The nanobody covered a helix, a neighbouring strand and nearby loops on its target, an ArsC family transcriptional regulator from Verrucomicrobiota. All structures and binding effects described here were computed, not measured.

Target: MIFYGYNKCSTCRDASKWLLFQGITVVSKEIRETPPSREELQFALEQTGDVRKILNSSGVEYRAMGLKDRLASLTTDEIFTLIQENGNLCKRPFLIDQVNGVALAGFKADKWAKALSC

Starting nanobody: QVQLVESGGGLVQAGGSLRLSCAASGRTFSILLAGWFRQAPGKEREFVAVVFVSTGDTDYAHSVKGRFTISRDNAKNTVYLQMNSLKPEDTAVYYCAVLVRTRSGIVRTYWGQGTQVTVSS

Modelled complex:
């Protein structure tokens, strides 16, 4: 199970408190330095059914690139390339476990608890 | 492996103060955050306070904000909880917990054994 986050992100800090309380073990990666792989992003898209749920739509980079108006004209492959070039476009924290069918973008304690059988 | 040793619990009158300590020891690890949790009889374990090691940022449960202060001493790998203006409702077993990152990037929680705090009216 891989946790992609950034230590100054408030929702990432909320998720870290939650991991502490639950005693859950993860492999952590810094999302801006090591964005999710193309395979991981594809898995998350298949689980969510909506690429908007993976994208950091409230972020500065999302707004600066005009993605709100461009998204419908971009292919899935192009969107993943943008995310891999700039990890700030990925919604964080991003939690993935392909073996157990888990893909979670953004922290919500009730959703994470259900997905991880807590 | 990380070991946590808690101390400073005991019996105190309402309005009094206690200072809890949690000393972390073990082989090479990075503490990402450290915190205190508590469990009163017949209740679920609840969050009390946390400190984020890299930023120094703190956060508190609403019920303790303004009365409790979490701090740490990097040189001693020790986390403290200063508890002031104690109330009977603060009676619980207090647990120290740390979130640790290994050299391989594995992130894991370690818990202390707990220390009893009893606040008499």
């Amino acid at each position: 199970m891989i946790f992609y986050g950034y230590n100054k992100c408030s929702t990432c800090r909320d998720a870290s408190k939650w991991l502490l309380f639950q005693g859950i073990t993860v492999v952590s990666k810094e999302i801006r330095e090591t964005p999710p792989s193309r395979e991981e992003l594809q898995f998350a898209l298949e689980q969510t059914g909506d690429v908007r749920k993976i994208l950091n739509s409230s972020g500065v980079e999302y707004r600066a690139m005009g993605l709100k108006d461009r998204l419908a004209s971009l292919t899935t492959d192009e969107i993943f390339t943008l995310i891999q070039e700039n990890g700030n476009l990925c919604k964080r924290p991003f939690l993935i476990d392909q073996v157990n069918g888990v893909a979670l973008a953004g922290f919500k304690a009730d959703k994470w608890a259900k997905a991880l059988s807590c | 492996q990380v070991q946590l040793v808690e101390s400073g619990g005991g019996l105190v009158q309402a309005g009094g103060s206690l200072r809890l300590s949690c000393a972390a020891s073990g082989r090479t690890f990075s503490i990402l955050l450290a915190g205190w949790f508590r469990q009163a009889p017949g209740k679920e374990r609840e969050f009390v306070a946390v400190v984020f090691v890299s930023t120094g940022d703190t956060d508190y449960a609403h019920s303790v904000k303004g009365r409790f202060t979490i701090s740490r001493d990097n040189a001693k790998n020790t986390v403290y909880l200063q508890m002031n203006s104690l109330k009977p409702e603060d009676t619980a077993v207090y647990y120290c917990a740390v979130l640790v990152r290994t050299r391989s990037g594995i992130v894991r929680t370690y818990w202390g054994q707990g220390t009893q705090v009893t606040v008499s009216s």

Numbering runs sequentially along each chain, without an antibody scheme. The target helix presented R13, K17, L20 and F21 to the binder's CDRs and framework, while CDR3 formed backbone hydrogen bonds with target strand residues V26 and S28. Each variant was compared with the baseline, the best design up to that point.

## Variant 1: L99I

L99 in CDR3 rested against target S16 and L20. With isoleucine there, predicted affinity fell and no reliable pose emerged. Branching closer to the backbone may have fitted poorly beside the helix.

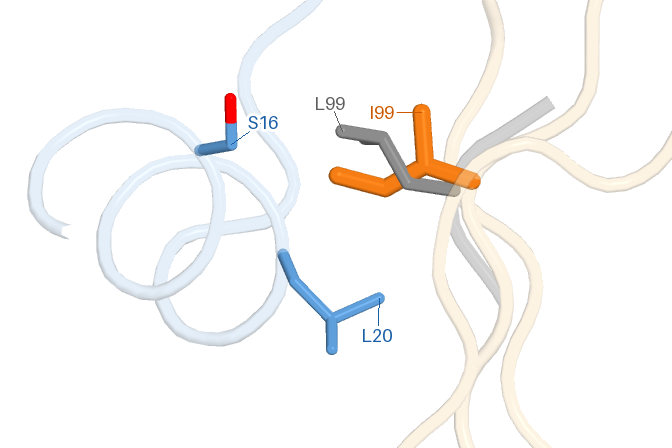
L99I overlaid on the baseline pose, with the old side chain gray, the new one orange, and target S16 and L20 blue. These views use one predicted model apiece and draw its polar contacts as dashes; the discussion ignores those that don't recur across predictions.

## Variant 2: L99G/I106T

These substitutions removed the same leucine side chain and put threonine in place of CDR3's I106, which grazed target T25, V26 and V27. The modelled interface improved greatly, and this became the baseline.

G99 only brushed target L20, and T106 kept its light strand contacts. In CDR2, T55 and D57 gained packing on target N7 and R13 respectively, although D59 neared the like-charged target D14. Binder V107 lost its packing on target V26. Less bulk may have let the loops settle, but neither substitution was tested alone.

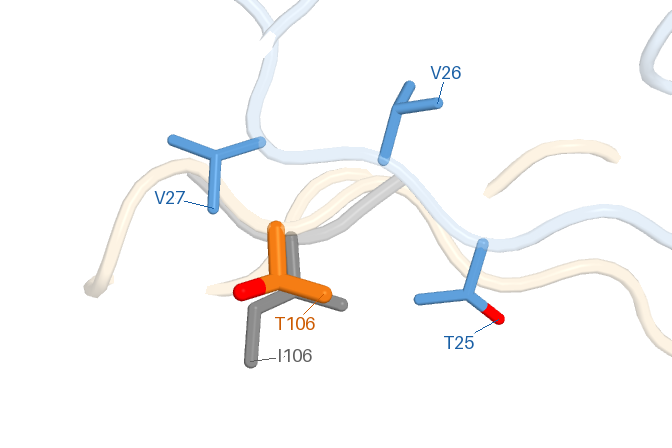
I106T beside target T25, V26 and V27.

## Variant 3: G99Q/T109R

In CDR3, G99 lightly touched target L20, and T109 lay against target L20 and G23. Enlarging both was predicted to weaken binding severely. No dependable pose resulted, perhaps because long polar side chains suited this nonpolar patch poorly.

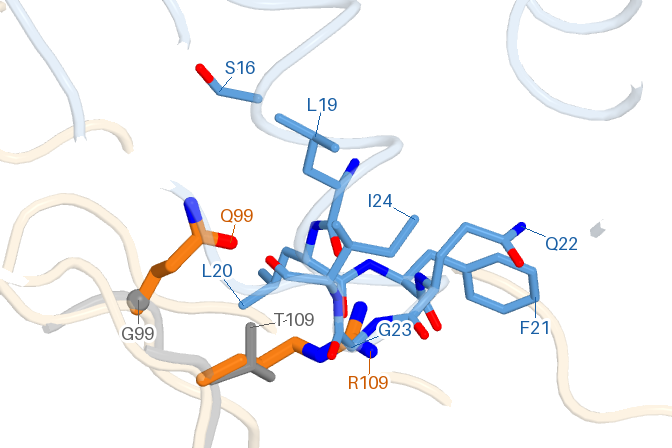
G99Q/T109R overlaid on the baseline pose near target S16, L20 and G23.

## Variant 4: T106Q/T109Y

Binder T106 skimmed the target strand, while T109 contacted target L20 and G23. This variant underperformed in silico. Q106 packed against target T25, Y109 spread across target L19, L20, G23 and I24, and binder V107 regained packing on target V26. These added contacts did not explain the decline.

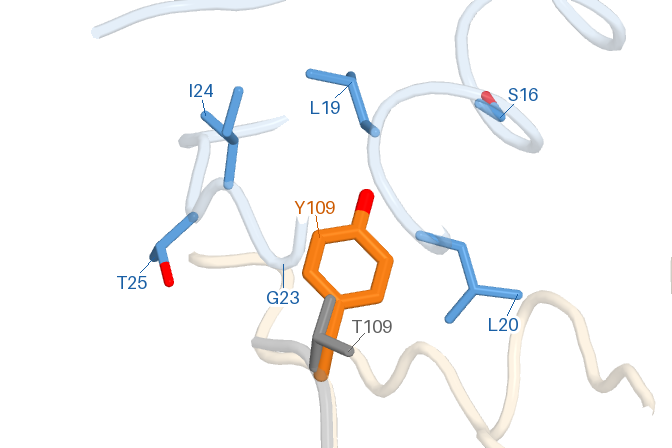
T109Y near target L19, L20, G23 and I24.

## Variant 5: V50H

V50 in CDR2 sat against target K17. Histidine was predicted to destabilize the complex greatly and left the pose uncertain. A larger, polar ring probably matched the lysine's aliphatic stem less well than valine.

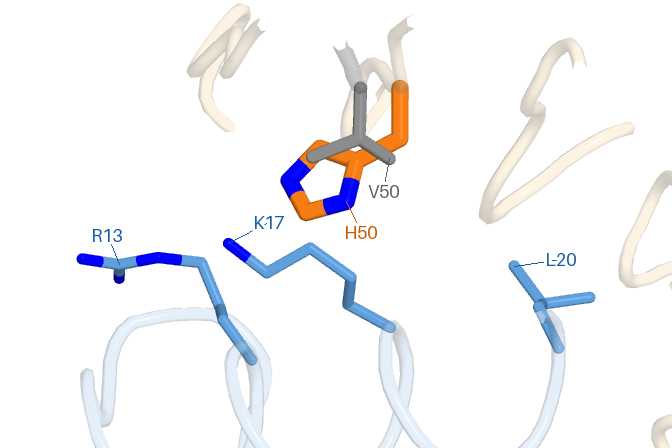
V50H with target R13, K17 and L20.

## Variant 6: G99A/V107Y

Binder G99 grazed target L20, and V107 shared a backbone hydrogen bond with target V26. Predicted affinity fell sharply with the two substitutions. Both contacts survived and Y107 packed against target S28, but binder S54 lost its hydrogen bond to target N7, and D57 its packing on target R13. The CDR3 changes may thus have disturbed CDR2, even though its D59 moved clear of target D14.

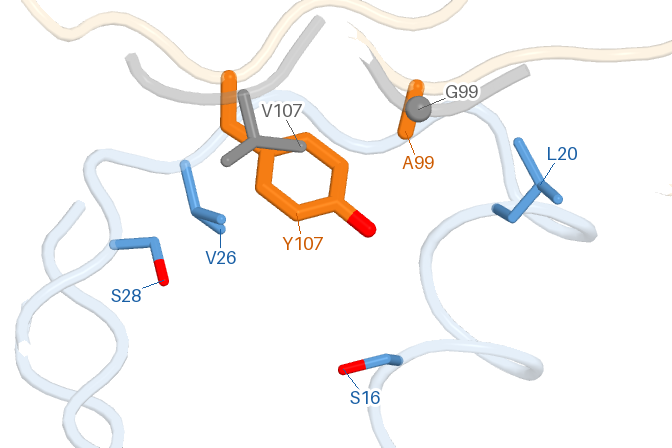
G99A/V107Y with target S16, L20, V26 and S28.

## Variant 7: R101P/G105P

CDR3's R101 and G105 both hydrogen-bonded to the backbone of target S28, the glycine through its own backbone. With two prolines, the modelled interface deteriorated badly and no reliable pose remained. Proline lacks an amide hydrogen and restricts the backbone, so either substitution could have disrupted the pairing.

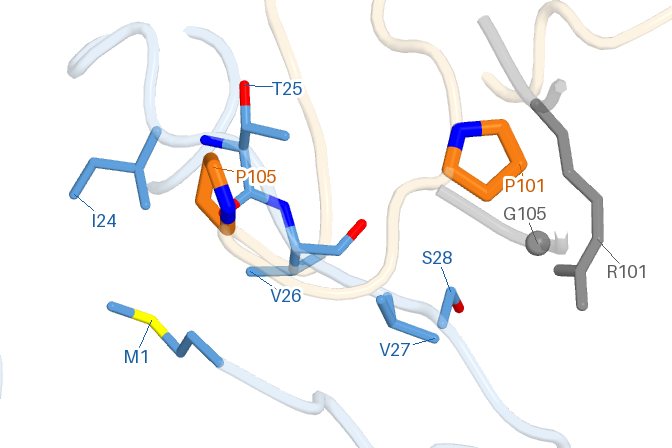
R101P/G105P overlaid on the baseline pose beside target V26, V27 and S28.

## Variant 8: L32E

L32 in CDR1 had no consistent contact with the target. The glutamate variant outperformed the baseline in silico and was carried forward. E32 made no steady contact either, so the interface offered no direct explanation. The added negative charge might have complemented the target's basic helix from a distance.

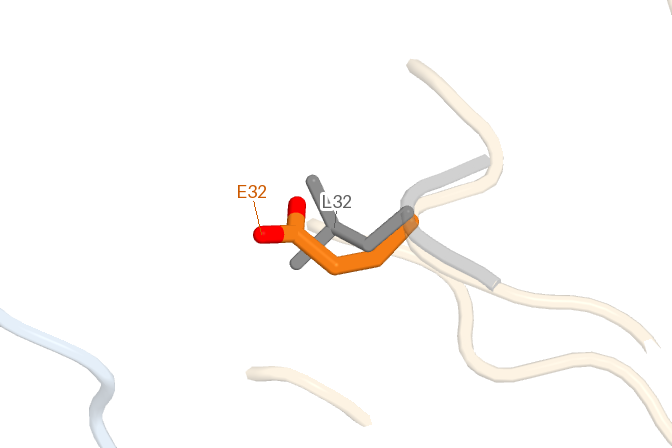
L32E, with no target residue near enough to draw.

## Variant 9: V107P

Binder V107 paired with target V26 through the backbone. Proline was predicted to weaken binding greatly, and the binder could not be placed reliably. Losing the amide hydrogen or distorting the local backbone likely broke the pairing.

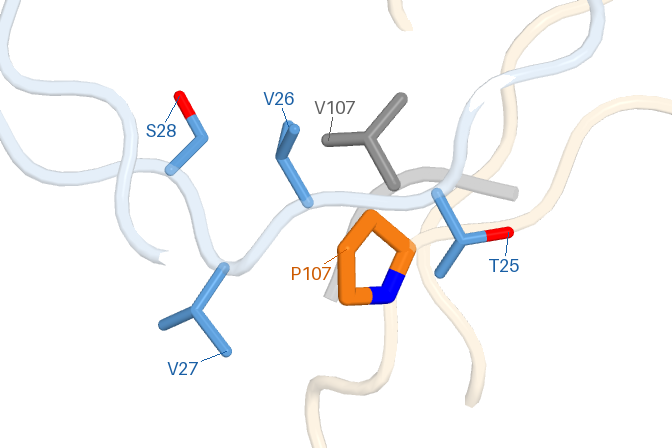
V107P overlaid on the baseline pose along target T25 to S28.

## Variant 10: T55S

T55 in CDR2 packed against target N7. Predicted affinity fell when it became serine. S55 only brushed target N7 and R13, suggesting that threonine's methyl group had supplied useful packing.

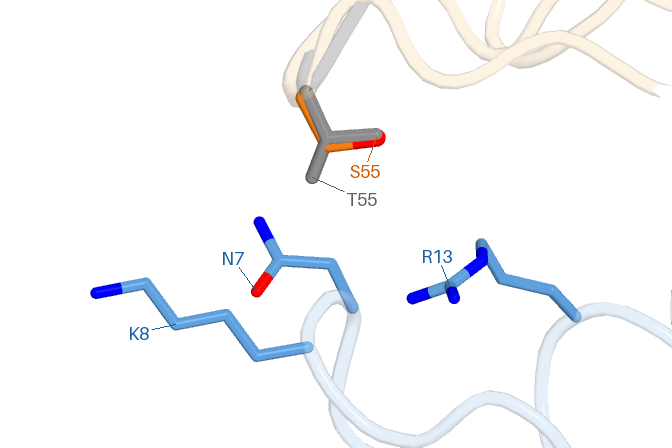
T55S near target N7, K8 and R13.

## Variant 11: G35W/G105T

CDR1's G35 scarcely reached target L20, while CDR3's G105 bonded to the backbone of target S28. Replacing both glycines was predicted to destabilize the complex severely.

The pose shifted, with W35 hydrogen-bonding to the backbone of target L20 and packing against target L20, G23 and T25. T105 lost the strand bond and merely grazed target V27. Binder F37 and F47 found new contacts, but L33 lost its helix packing and F37 left target L20. The added bulk probably displaced the binder, though the two effects were not separated.

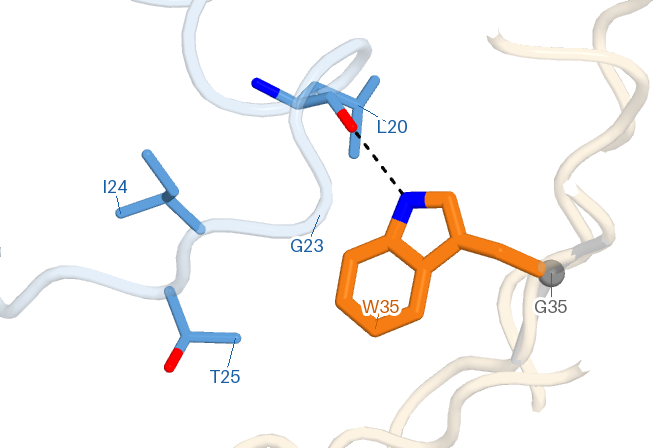
G35W near target L20, G23, I24 and T25, with the old binder overlaid on the new pose.

## Variant 12: V107Y

Tyrosine alone now replaced binder V107, the backbone partner of target V26. The variant underperformed by a wide margin in silico. Y107 kept the bond and packed against target V26, while binder T109 and W111 gained hydrogen bonds to the target backbone at G23 and L20. The contacts did not account for the loss, though the ring may have been too bulky. This substitution could therefore explain variant 6 without implicating G99A.

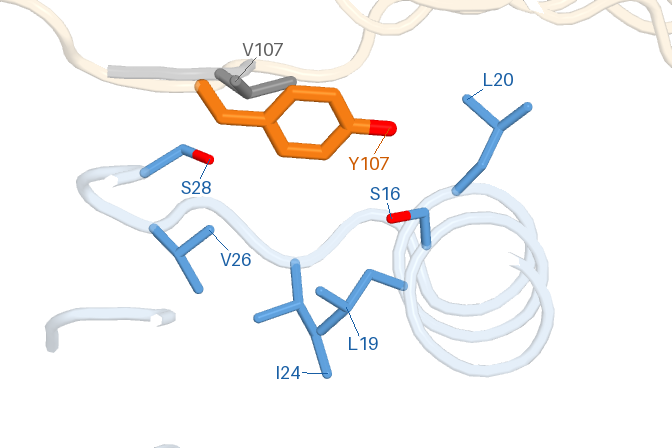
V107Y near target L19, L20, V26 and S28.

## Variant 13: F52R

F52 in CDR2 lay against target R13. Arginine made predicted affinity fall steeply, with no trustworthy pose. It probably traded favorable aromatic packing for repulsion between positive charges.

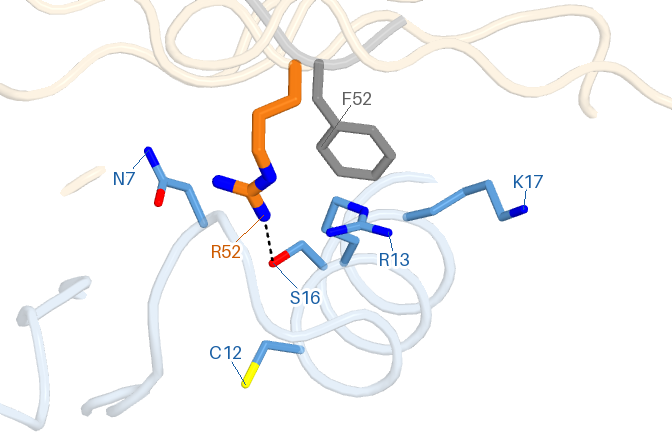
F52R with target N7, R13 and K17.

## Variant 14: L33V/G99L

CDR1's L33 packed against target S16 and L20, and binder G99 just reached the latter. Shortening the first while restoring leucine at the second made the modelled interface deteriorate greatly. The pose was unresolved, and lost reach at 33, crowding at 99 or both could have been responsible.

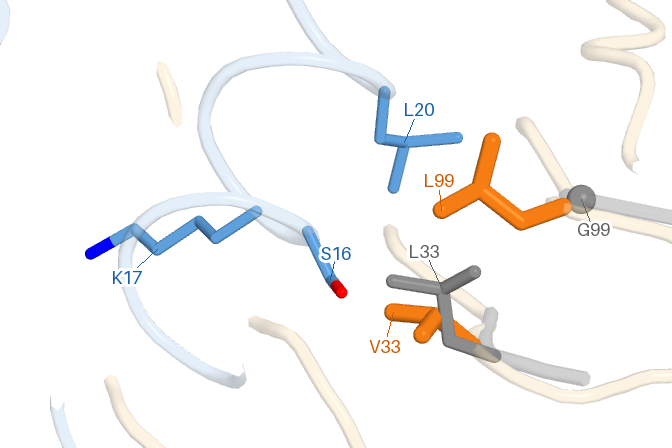
L33V/G99L beside target S16, K17 and L20.

## Variant 15: V107I

Isoleucine added one carbon to binder V107, which hydrogen-bonded to target V26. Predicted affinity was essentially unchanged, and the baseline kept valine. I107 retained the backbone bond and packed against target S28, consistent with a similar β-branched residue preserving the strand geometry.

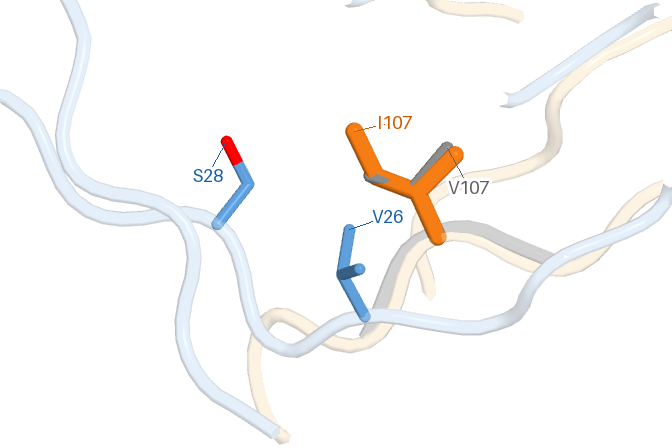
V107I with target V26 and S28.

## Variant 16: L33F

Binder L33, seated against target S16 and L20, became phenylalanine. This was predicted to weaken binding drastically and gave no reliable pose. The rigid ring was probably too large for the space against the helix.

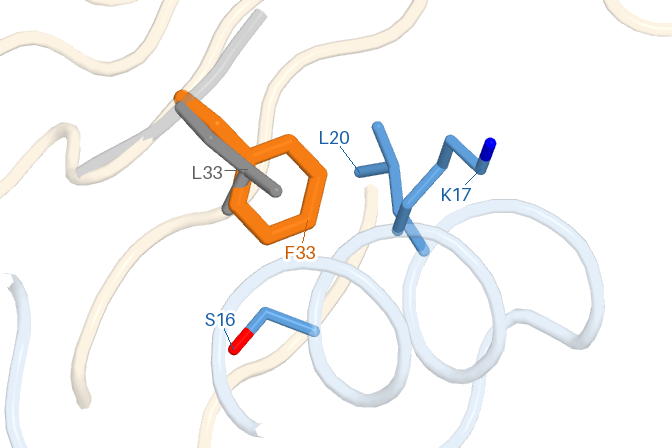
L33F overlaid on the baseline pose near target S16, K17 and L20.

## The resulting design

The best design was L32E/L99G/I106T, which far outperformed the start in silico and had a confidently predicted interface.

Final nanobody: QVQLVESGGGLVQAGGSLRLSCAASGRTFSIELAGWFRQAPGKEREFVAVVFVSTGDTDYAHSVKGRFTISRDNAKNTVYLQMNSLKPEDTAVYYCAVGVRTRSGTVRTYWGQGTQVTVSS

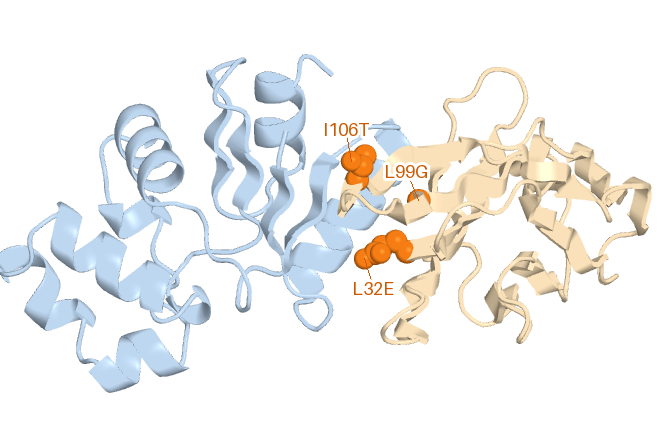
The final complex, with the target pale blue, the binder pale orange and side chains differing from the start as orange spheres.

The predictions favored nonpolar cover for target L20 and F21, supplied largely by binder L33, F37, A97 and W111, with T109 alongside. The target's basic residues suited packing combined with salt bridges: binder F52 and D57 for R13, and binder F47, V50 and D59 for K17. Small hydroxyl-bearing residues, binder S54 and T55, engaged target N7, with threonine preferred to serine at 55.

Along the target strand, the favored designs kept hydrogen bonds from binder R101, G105 and position 107, where valine or isoleucine served equally. Binder G99 and T106 were favored as a pair, and E32 helped without steady contact. The predictions argued against proline in the strand-pairing segment, large rings at binder 33, 50 or 107, and positive charge facing target R13. Extra contacts alone did not reliably raise predicted affinity.